# Nanobody variants against the ribonuclease P protein

The target is the ribonuclease P protein component from Bacillota: MGKNVTLKENRDFLRLYRKGKCYVSSSLVTYVLKNRSNEKRYGITTSKKIGKAVQRNRARRVIRASLYDLYSDIIPGYDIVFVARGKTPYVKSDVVKKEMTDHLKKAKVLRTA

The starting nanobody, numbered sequentially like the target, is: DVQLVESGGGLVQPGGSLRLSCAASGFTSSIDFMGWFRQAPGKEREFIGAIRWSGGRRFYAVSEKGRFTISRDNSKNTLYLQMNSLRPEDTAVYYCAAATPRYPIFDDWEYWGQGTLVTVSS

Backbone model:
């Protein structure tokens, strides 16, 4: 996978929040915004509403596993933030992968075969 | 303190239409999002759609099939949900919610209305 961008996360995150396209499903939210660096940049966020640290870590792991399978198909030049939902730690990773794929296709940032 | 009051629920036949309203009052200048949720009996609360109050940008759950439309009247601090082609599975309590500006932490809605019941039955 490419570099994980954690740099100016607040500023970049707020830009995604304000200007990015938002895709919402039961187990995943995805924000997408074109960047100027032609890099694949991504982040994963959770909230305290997800639960304790174990649940939050599980949610991140499920999202990372889904992203790992899709990463090579993502078109460069986009900032993408994946947001865990309350259900995320409790669903199978294939559910999250399906929702992630759908979000990325709708955002037109996933290569089609 | 922000108060949200939903209205417009009721009994409607399949195929019918209904328009829900959510009036916001109190300290509303801090609100950046308003949205609609619903909860059917025995089901989890589900997101329908929302509007970013500044700029008016709307977004809907990916599963939404285009039968519902969110709109607003800024002068009245009122959010609307137009529901068309209603089906029995749309039977639920519909909730209005609002949030202040935050990171995109989607499930952290701060203010909720009491809900308005929509029943779709022949």
């Amino acid at each position: 996978m490419g570099k994980n961008v954690t740099l100016k996360e607040n500023r970049d995150f707020l830009r995604l929040y304000r200007k990015g396209k938002c895709y919402v499903s039961s187990s995943l939210v995805t924000y997408v915004l074109k960047n100027r660096s032609n890099e694949k940049r991504y982040g994963i966020t959770t909230s305290k509403k997800i639960g304790k640290a174990v649940q939050r870590n599980r949610a991140r792991r499920v999202i990372r596993a889904s992203l790992y399978d899709l990463y090579s198909d993502i078109i460069p030049g986009y900032d993408i933030v994946f947001v865990a939902r309350g259900k995320t730690p409790y669903v199978k990773s294939d559910v999250v992968k399906k929702e992630m794929t759908d979000h990325l296709k709708k955002a037109k940032v996933l290569r089609t075969a | 303190d922000v108060q949200l009051v939903e209205s417009g629920g009721g009994l409607v036949q399949p195929g019918g239409s209904l328009r829900l309203s959510c009036a916001a009052s109190g300290f509303t200048s801090s609100i950046d999002f308003m949205g609609w949720f619903r909860q059917a009996p025995g089901k989890e609360r589900e997101f329908i759609g929302a509007i970013r109050w500044s700029g008016g940008r709307r977004f809907y759950a990916v599963s939404e099939k285009g039968r519902f439309t969110i709109s607003r009247d800024n002068s009245k601090n009122t959010l609307y949900l137009q529901m068309n082609s209603l089906r029995p599975e749309d039977t639920a309590v519909y909730y209005c919610a609002a949030a202040t500006p935050r990171y995109p932490i989607f499930d952290d809605w701060e203010y909720w209305g009491q809900g308005t019941l929509v029943t779709v039955s022949s």

Structures and outcomes alike are predictions, so statements about binding reflect computed interface quality, untested by experiment.

## Round 1: Y103D

Y103, in the nanobody's CDR3, rests against target F13. Changing it to aspartate is predicted to impair binding, and the variant cannot be placed reliably. The aspartate itself may be responsible, since charge is costly to bury beside a nonpolar ring. The starting design remains the template.

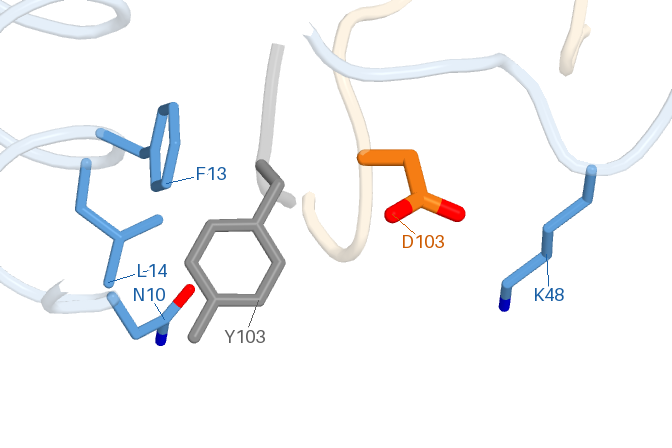
Y103D near target F13, L14 and K48, with the old side chain gray, the new one orange and target residues blue. Here and below, any dashes link polar atoms that lie close in one sampled model; a bond that most other predictions lack is treated as absent in the text.

## Round 2: R58T/F106P

R58 in CDR2 has no consistent partner, while F106 in CDR3 lies against target V24, V29 and R85. The double mutant outperforms the template in silico and replaces it.

Neither new residue makes a lasting contact, but binder R52 gains hydrogen bonds to the backbone of target Y17, R18 and G20. Proline may restrain CDR3 and let the nanobody settle differently, although neither mutation can be credited separately.

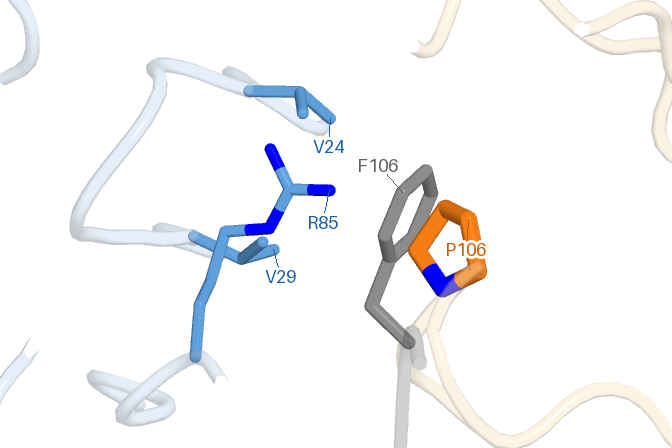
F106P beside target V24, V29 and R85.

## Round 3: D108R

In the new template, CDR3 residue D108 sits against target S47 and K48, hydrogen bonding to the serine and to the lysine's backbone. With arginine here, the nanobody is expected to be a much weaker binder.

Its placement is uncertain. Arginine probably fails to accept those hydrogen bonds, and it brings positive charge to a lysine-bearing loop.

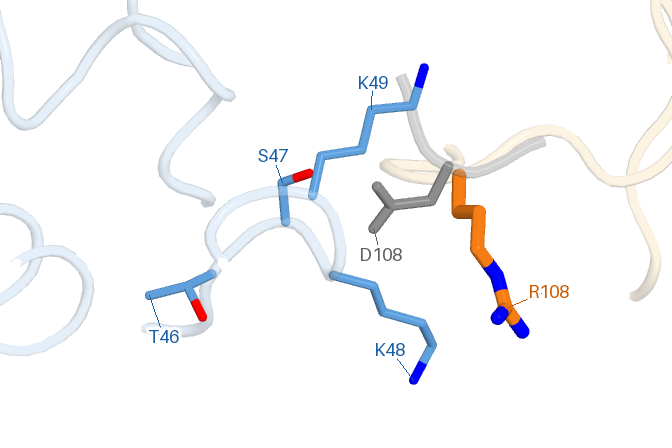
D108R laid onto the template's pose, near target S47, K48 and K49.

## Round 4: F59W/D108A

F59 in CDR2 covers target C22 and V24, and binder D108 holds target S47 and K48. The predicted effect of mutating both is strongly negative, with no dependable binding geometry. Alanine cannot make the aspartate's side-chain hydrogen bonds, and tryptophan may crowd the target strand. Either or both could explain the loss.

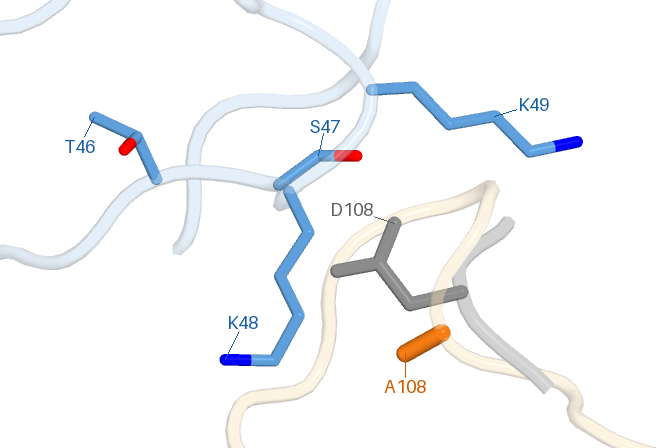
D108A laid onto the template's pose, beside target S47 and K48.

## Round 5: D108H

Histidine now replaces the binder aspartate that bonds to target S47 and K48. This variant is predicted to bind worse than the template, though the drop is smaller than with arginine. Its contacts are unresolved, but a mostly neutral ring is plausibly a poor substitute for a carboxylate beside this basic loop.

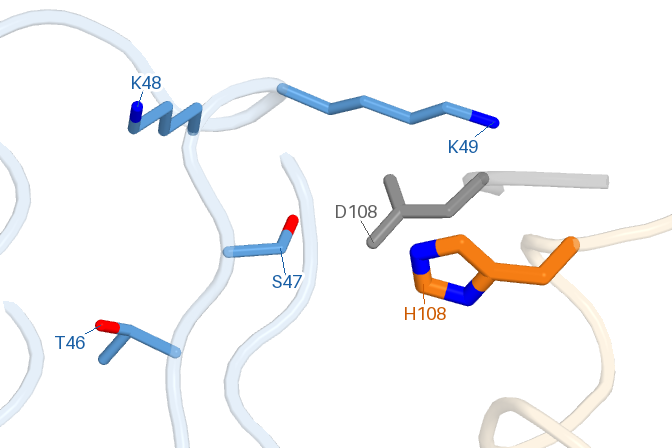
D108H with target S47, K48 and K49.

## Round 6: D108L

Leucine keeps roughly the branched shape that binder D108 presents to target S47 and K48, in nonpolar form. It underperforms badly in silico, and no clear docking emerges. Shape alone seems insufficient without the hydrogen bonds and charge.

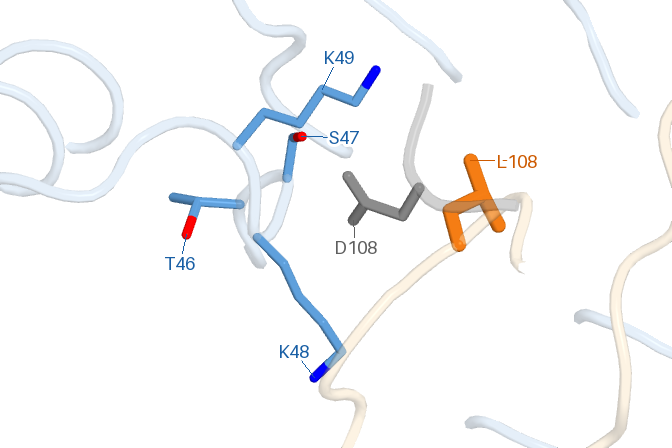
D108L laid onto the template's pose, facing target S47 and K48.

## Round 7: D108T

Threonine offers target S47 and K48 a hydroxyl in place of the carboxylate of binder D108. The mutation is predicted to impair binding severely and leaves the complex ill-defined. A short, neutral side chain probably lacks both the reach and the charge of aspartate. The template keeps D108.

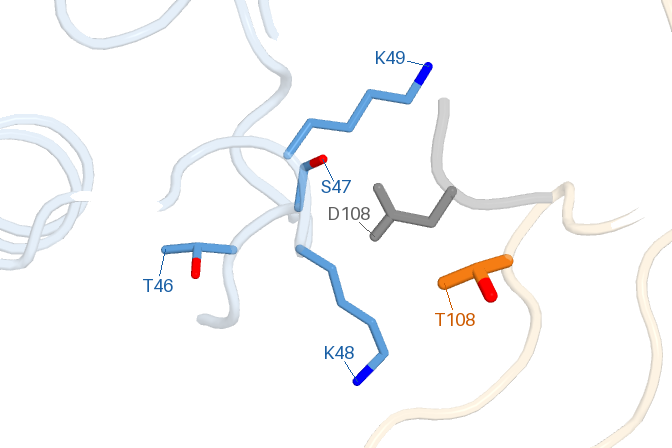
D108T laid onto the template's pose, alongside target T46 to K49.

## Round 8: D107Y

The neighboring binder residue, D107, forms a salt bridge with target R85 and lies against target K49, to which its backbone hydrogen bonds. The tyrosine variant is expected to be a far weaker binder. It has no trustworthy pose, but losing the salt bridge is a likely cause, perhaps compounded by the ring's bulk.

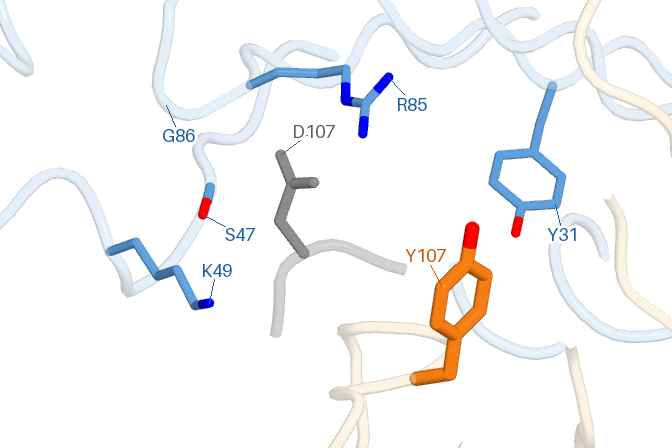
D107Y laid onto the template's pose, near target K49, R85 and G86.

## Round 9: I105H

I105 in CDR3 nestles among target V29, S47 and V83. Histidine here has a large negative predicted effect, and the nanobody's position becomes uncertain. The valines form a nonpolar surface that presumably suits isoleucine better than a flat, polar ring.

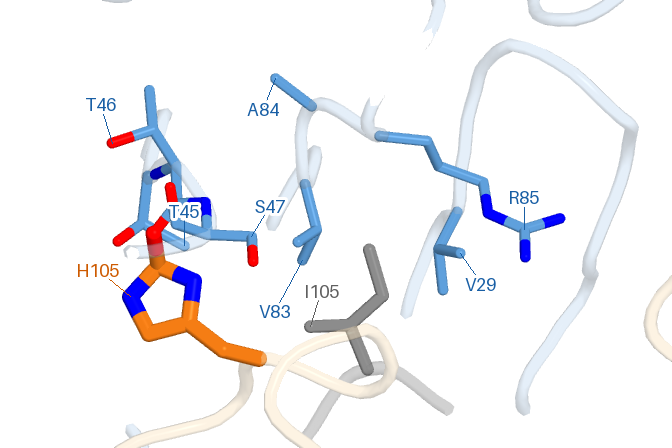
I105H among target V29, S47 and V83.

## Round 10: F33W/I105L

F33 in CDR1 only grazes target Y17 and Y31, whereas binder I105 is seated against target V29, S47 and V83. Together, the two mutations are predicted to make binding much worse.

No reliable contacts are available to explain why. Both changes preserve hydrophobic character, which suggests a problem of shape, whether from the larger indole, the shifted branch point of leucine or both.

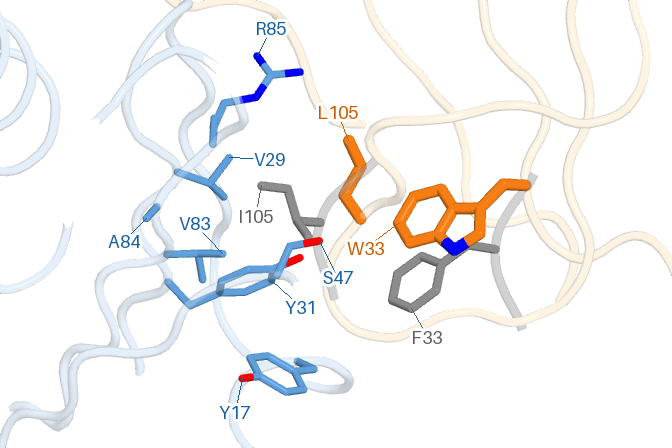
F33W/I105L with target Y17, V29, Y31 and V83.

## Round 11: I105Y

Tyrosine puts an aromatic ring where binder I105 meets target V29, S47 and V83. It underperforms the template in silico, though less severely than histidine. The pose is again doubtful. Tyrosine's larger nonpolar face may partly compensate, but neither ring seems to fit like isoleucine, which stays.

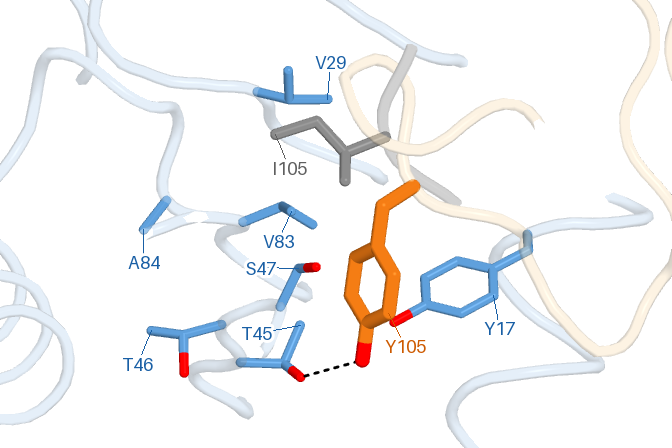
I105Y near target V29, S47 and V83.

## Round 12: D107Q

Binder D107, which touches target K49 and pairs with R85, becomes a longer, neutral amide. The predicted effect is strongly negative, with no settled arrangement of the two proteins. Glutamine can still hydrogen bond, so polarity alone appears inadequate, although its extra length could also matter.

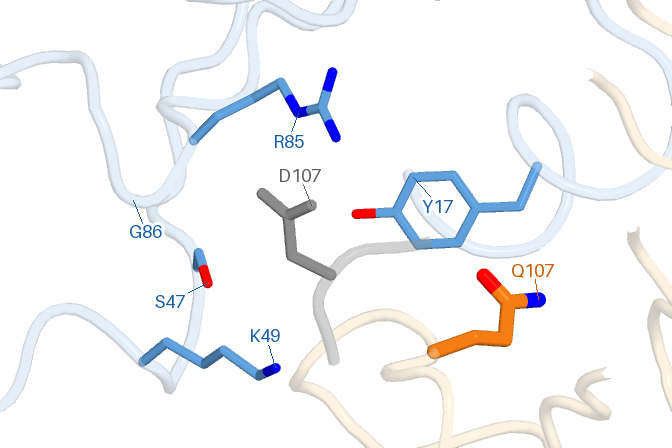
D107Q laid onto the template's pose, beside target K49 and R85.

## Round 13: P101Q

P101 in CDR3 makes only glancing contact with target L14 and Y17. With glutamine, the nanobody is predicted to bind far worse, and its contacts cannot be assigned. Glutamine may give up proline's backbone restraint without offering useful nonpolar contact in return.

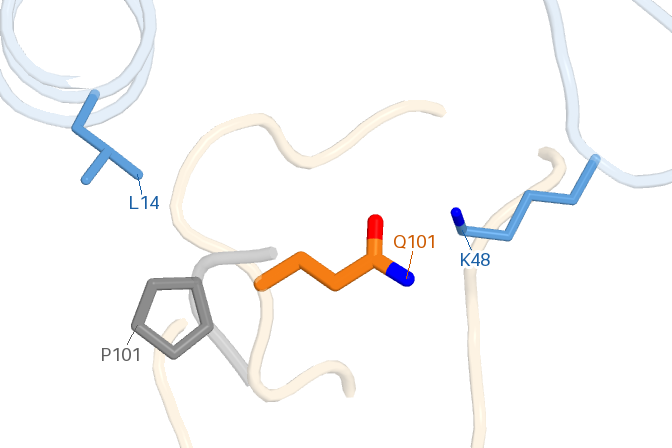
P101Q laid onto the template's pose, with target L14 and K48.

## Round 14: D107N

Asparagine is a neutral near-match in shape for binder D107, the partner of target K49 and R85. This mutation is predicted to impair binding sharply. Although the pose is unreliable, the agreement with tyrosine and glutamine points to the negative charge as the important feature. D107 is retained.

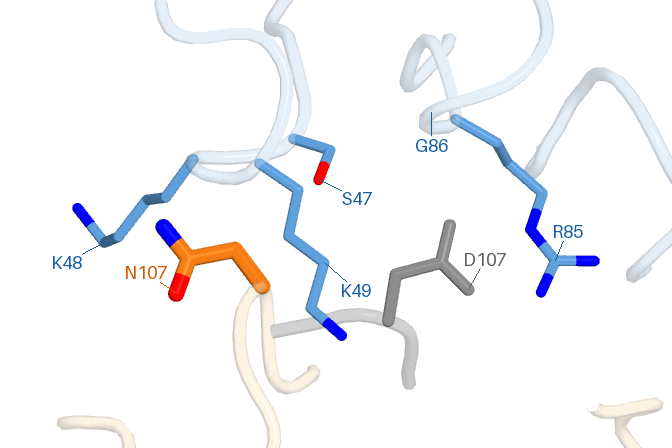
D107N laid onto the template's pose, near target K49, R85 and G86.

## Round 15: P101L

Leucine replaces binder P101, which brushes target L14 and Y17. The variant is expected to be a much stronger binder and becomes the template.

L101 lies against target Y17 and R18, while the backbone hydrogen bond from binder D107 to target K49 disappears. Leucine probably more than repays that loss by covering the tyrosine ring and the aliphatic part of the arginine. The contrast with glutamine suggests that the gain comes from nonpolar contact, since merely removing proline is not enough.

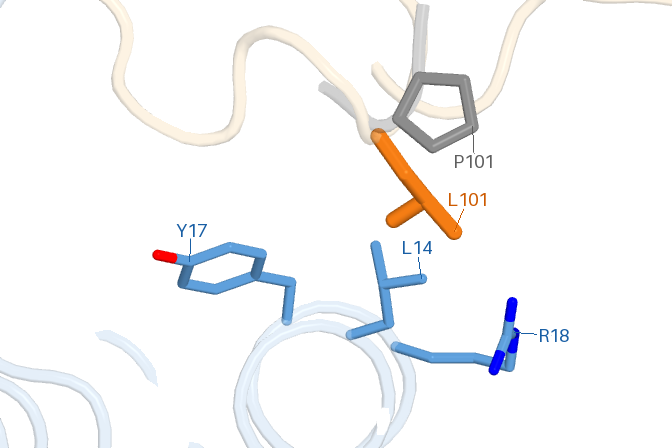
P101L beside target L14, Y17 and R18.

## Round 16: D32N

D32 in CDR1 has no persistent contact with the target. Its asparagine variant underperforms by a wide margin in silico, so the template is unchanged.

N32 finds no steady partner either, but CDR3 contacts shift. Binder L101 loses target Y17 and R18, binder Y103 moves from target K48 to Y17, and binder P106 meets target R85. D32 may support the loop's arrangement indirectly, though the contacts do not show how.

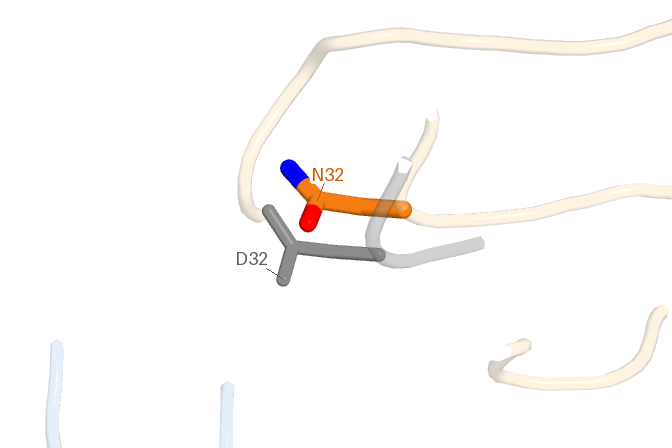
D32N, with no target residue close enough to draw.

## Round 17: Y103A

In the current template, binder Y103 leans on target K48. Trimming it to alanine is predicted to improve binding, and the mutation is kept.

A103 has no regular partner, but the backbone of binder R102 now hydrogen bonds to target K48, and framework E44 gains a salt bridge with target K87. Removing the ring may let the loop approach more closely. Aspartate also removed it in round 1, but added a charge and did so in a different template.

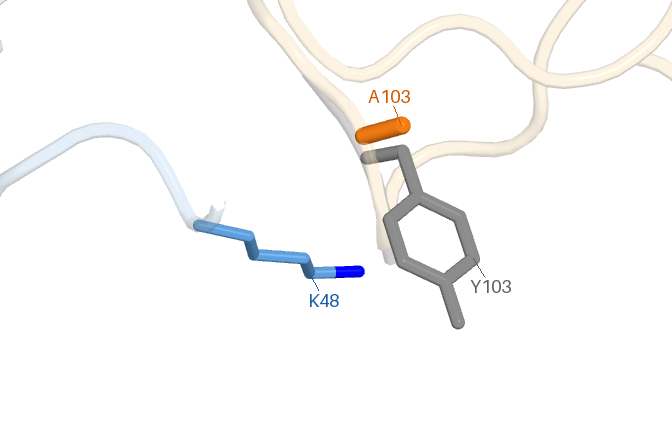
Y103A near target K48.

## The best design and what this target wants

The best design carries R58T/P101L/Y103A/F106P, has a confidently modelled interface and is predicted to bind far better than the start. Its sequence is: DVQLVESGGGLVQPGGSLRLSCAASGFTSSIDFMGWFRQAPGKEREFIGAIRWSGGRTFYAVSEKGRFTISRDNSKNTLYLQMNSLRPEDTAVYYCAAATLRAPIPDDWEYWGQGTLVTVSS

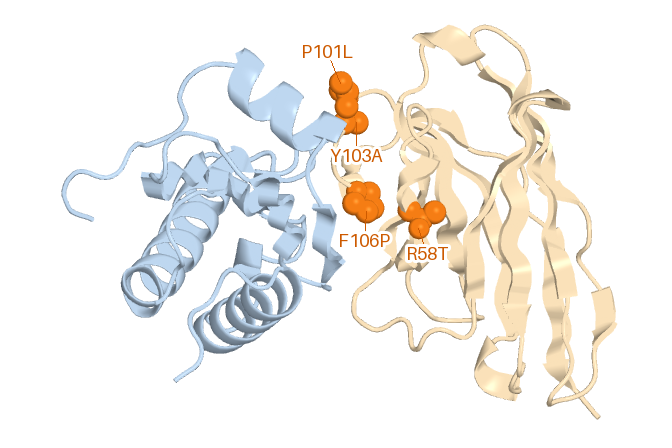
The final complex, with the target pale blue, the binder pale orange and side chains that differ from the start as orange spheres.

The predictions favor a CDR3 that combines nonpolar contact with precisely placed acids. Binder L101 covers target Y17 and R18, P104 meets target Y17 and Y31, and I105 fits against target V29, S47 and V83. Binder D107 pairs with target R85 and bonds to the G86 backbone, while D108 hydrogen bonds to target S47 and the K48 backbone.

Outside CDR3, binder R52 and R57 bond to the target backbone from Y17 to G20. The hydrophobic binder residues F47, F59 and V62 gather around target V24, and framework E44 pairs with target K87. These roles rest on the modelled structure, since none of these residues is mutated alone.

The predictions also favor alanine at binder position 103, the T58/P106 pair, and keeping D32 despite its lack of direct contact. They argue against neutralizing D107 or D108, reversing the charge at 108, or introducing a ring at 105, glutamine at 101 or, at least in the starting background, aspartate at 103.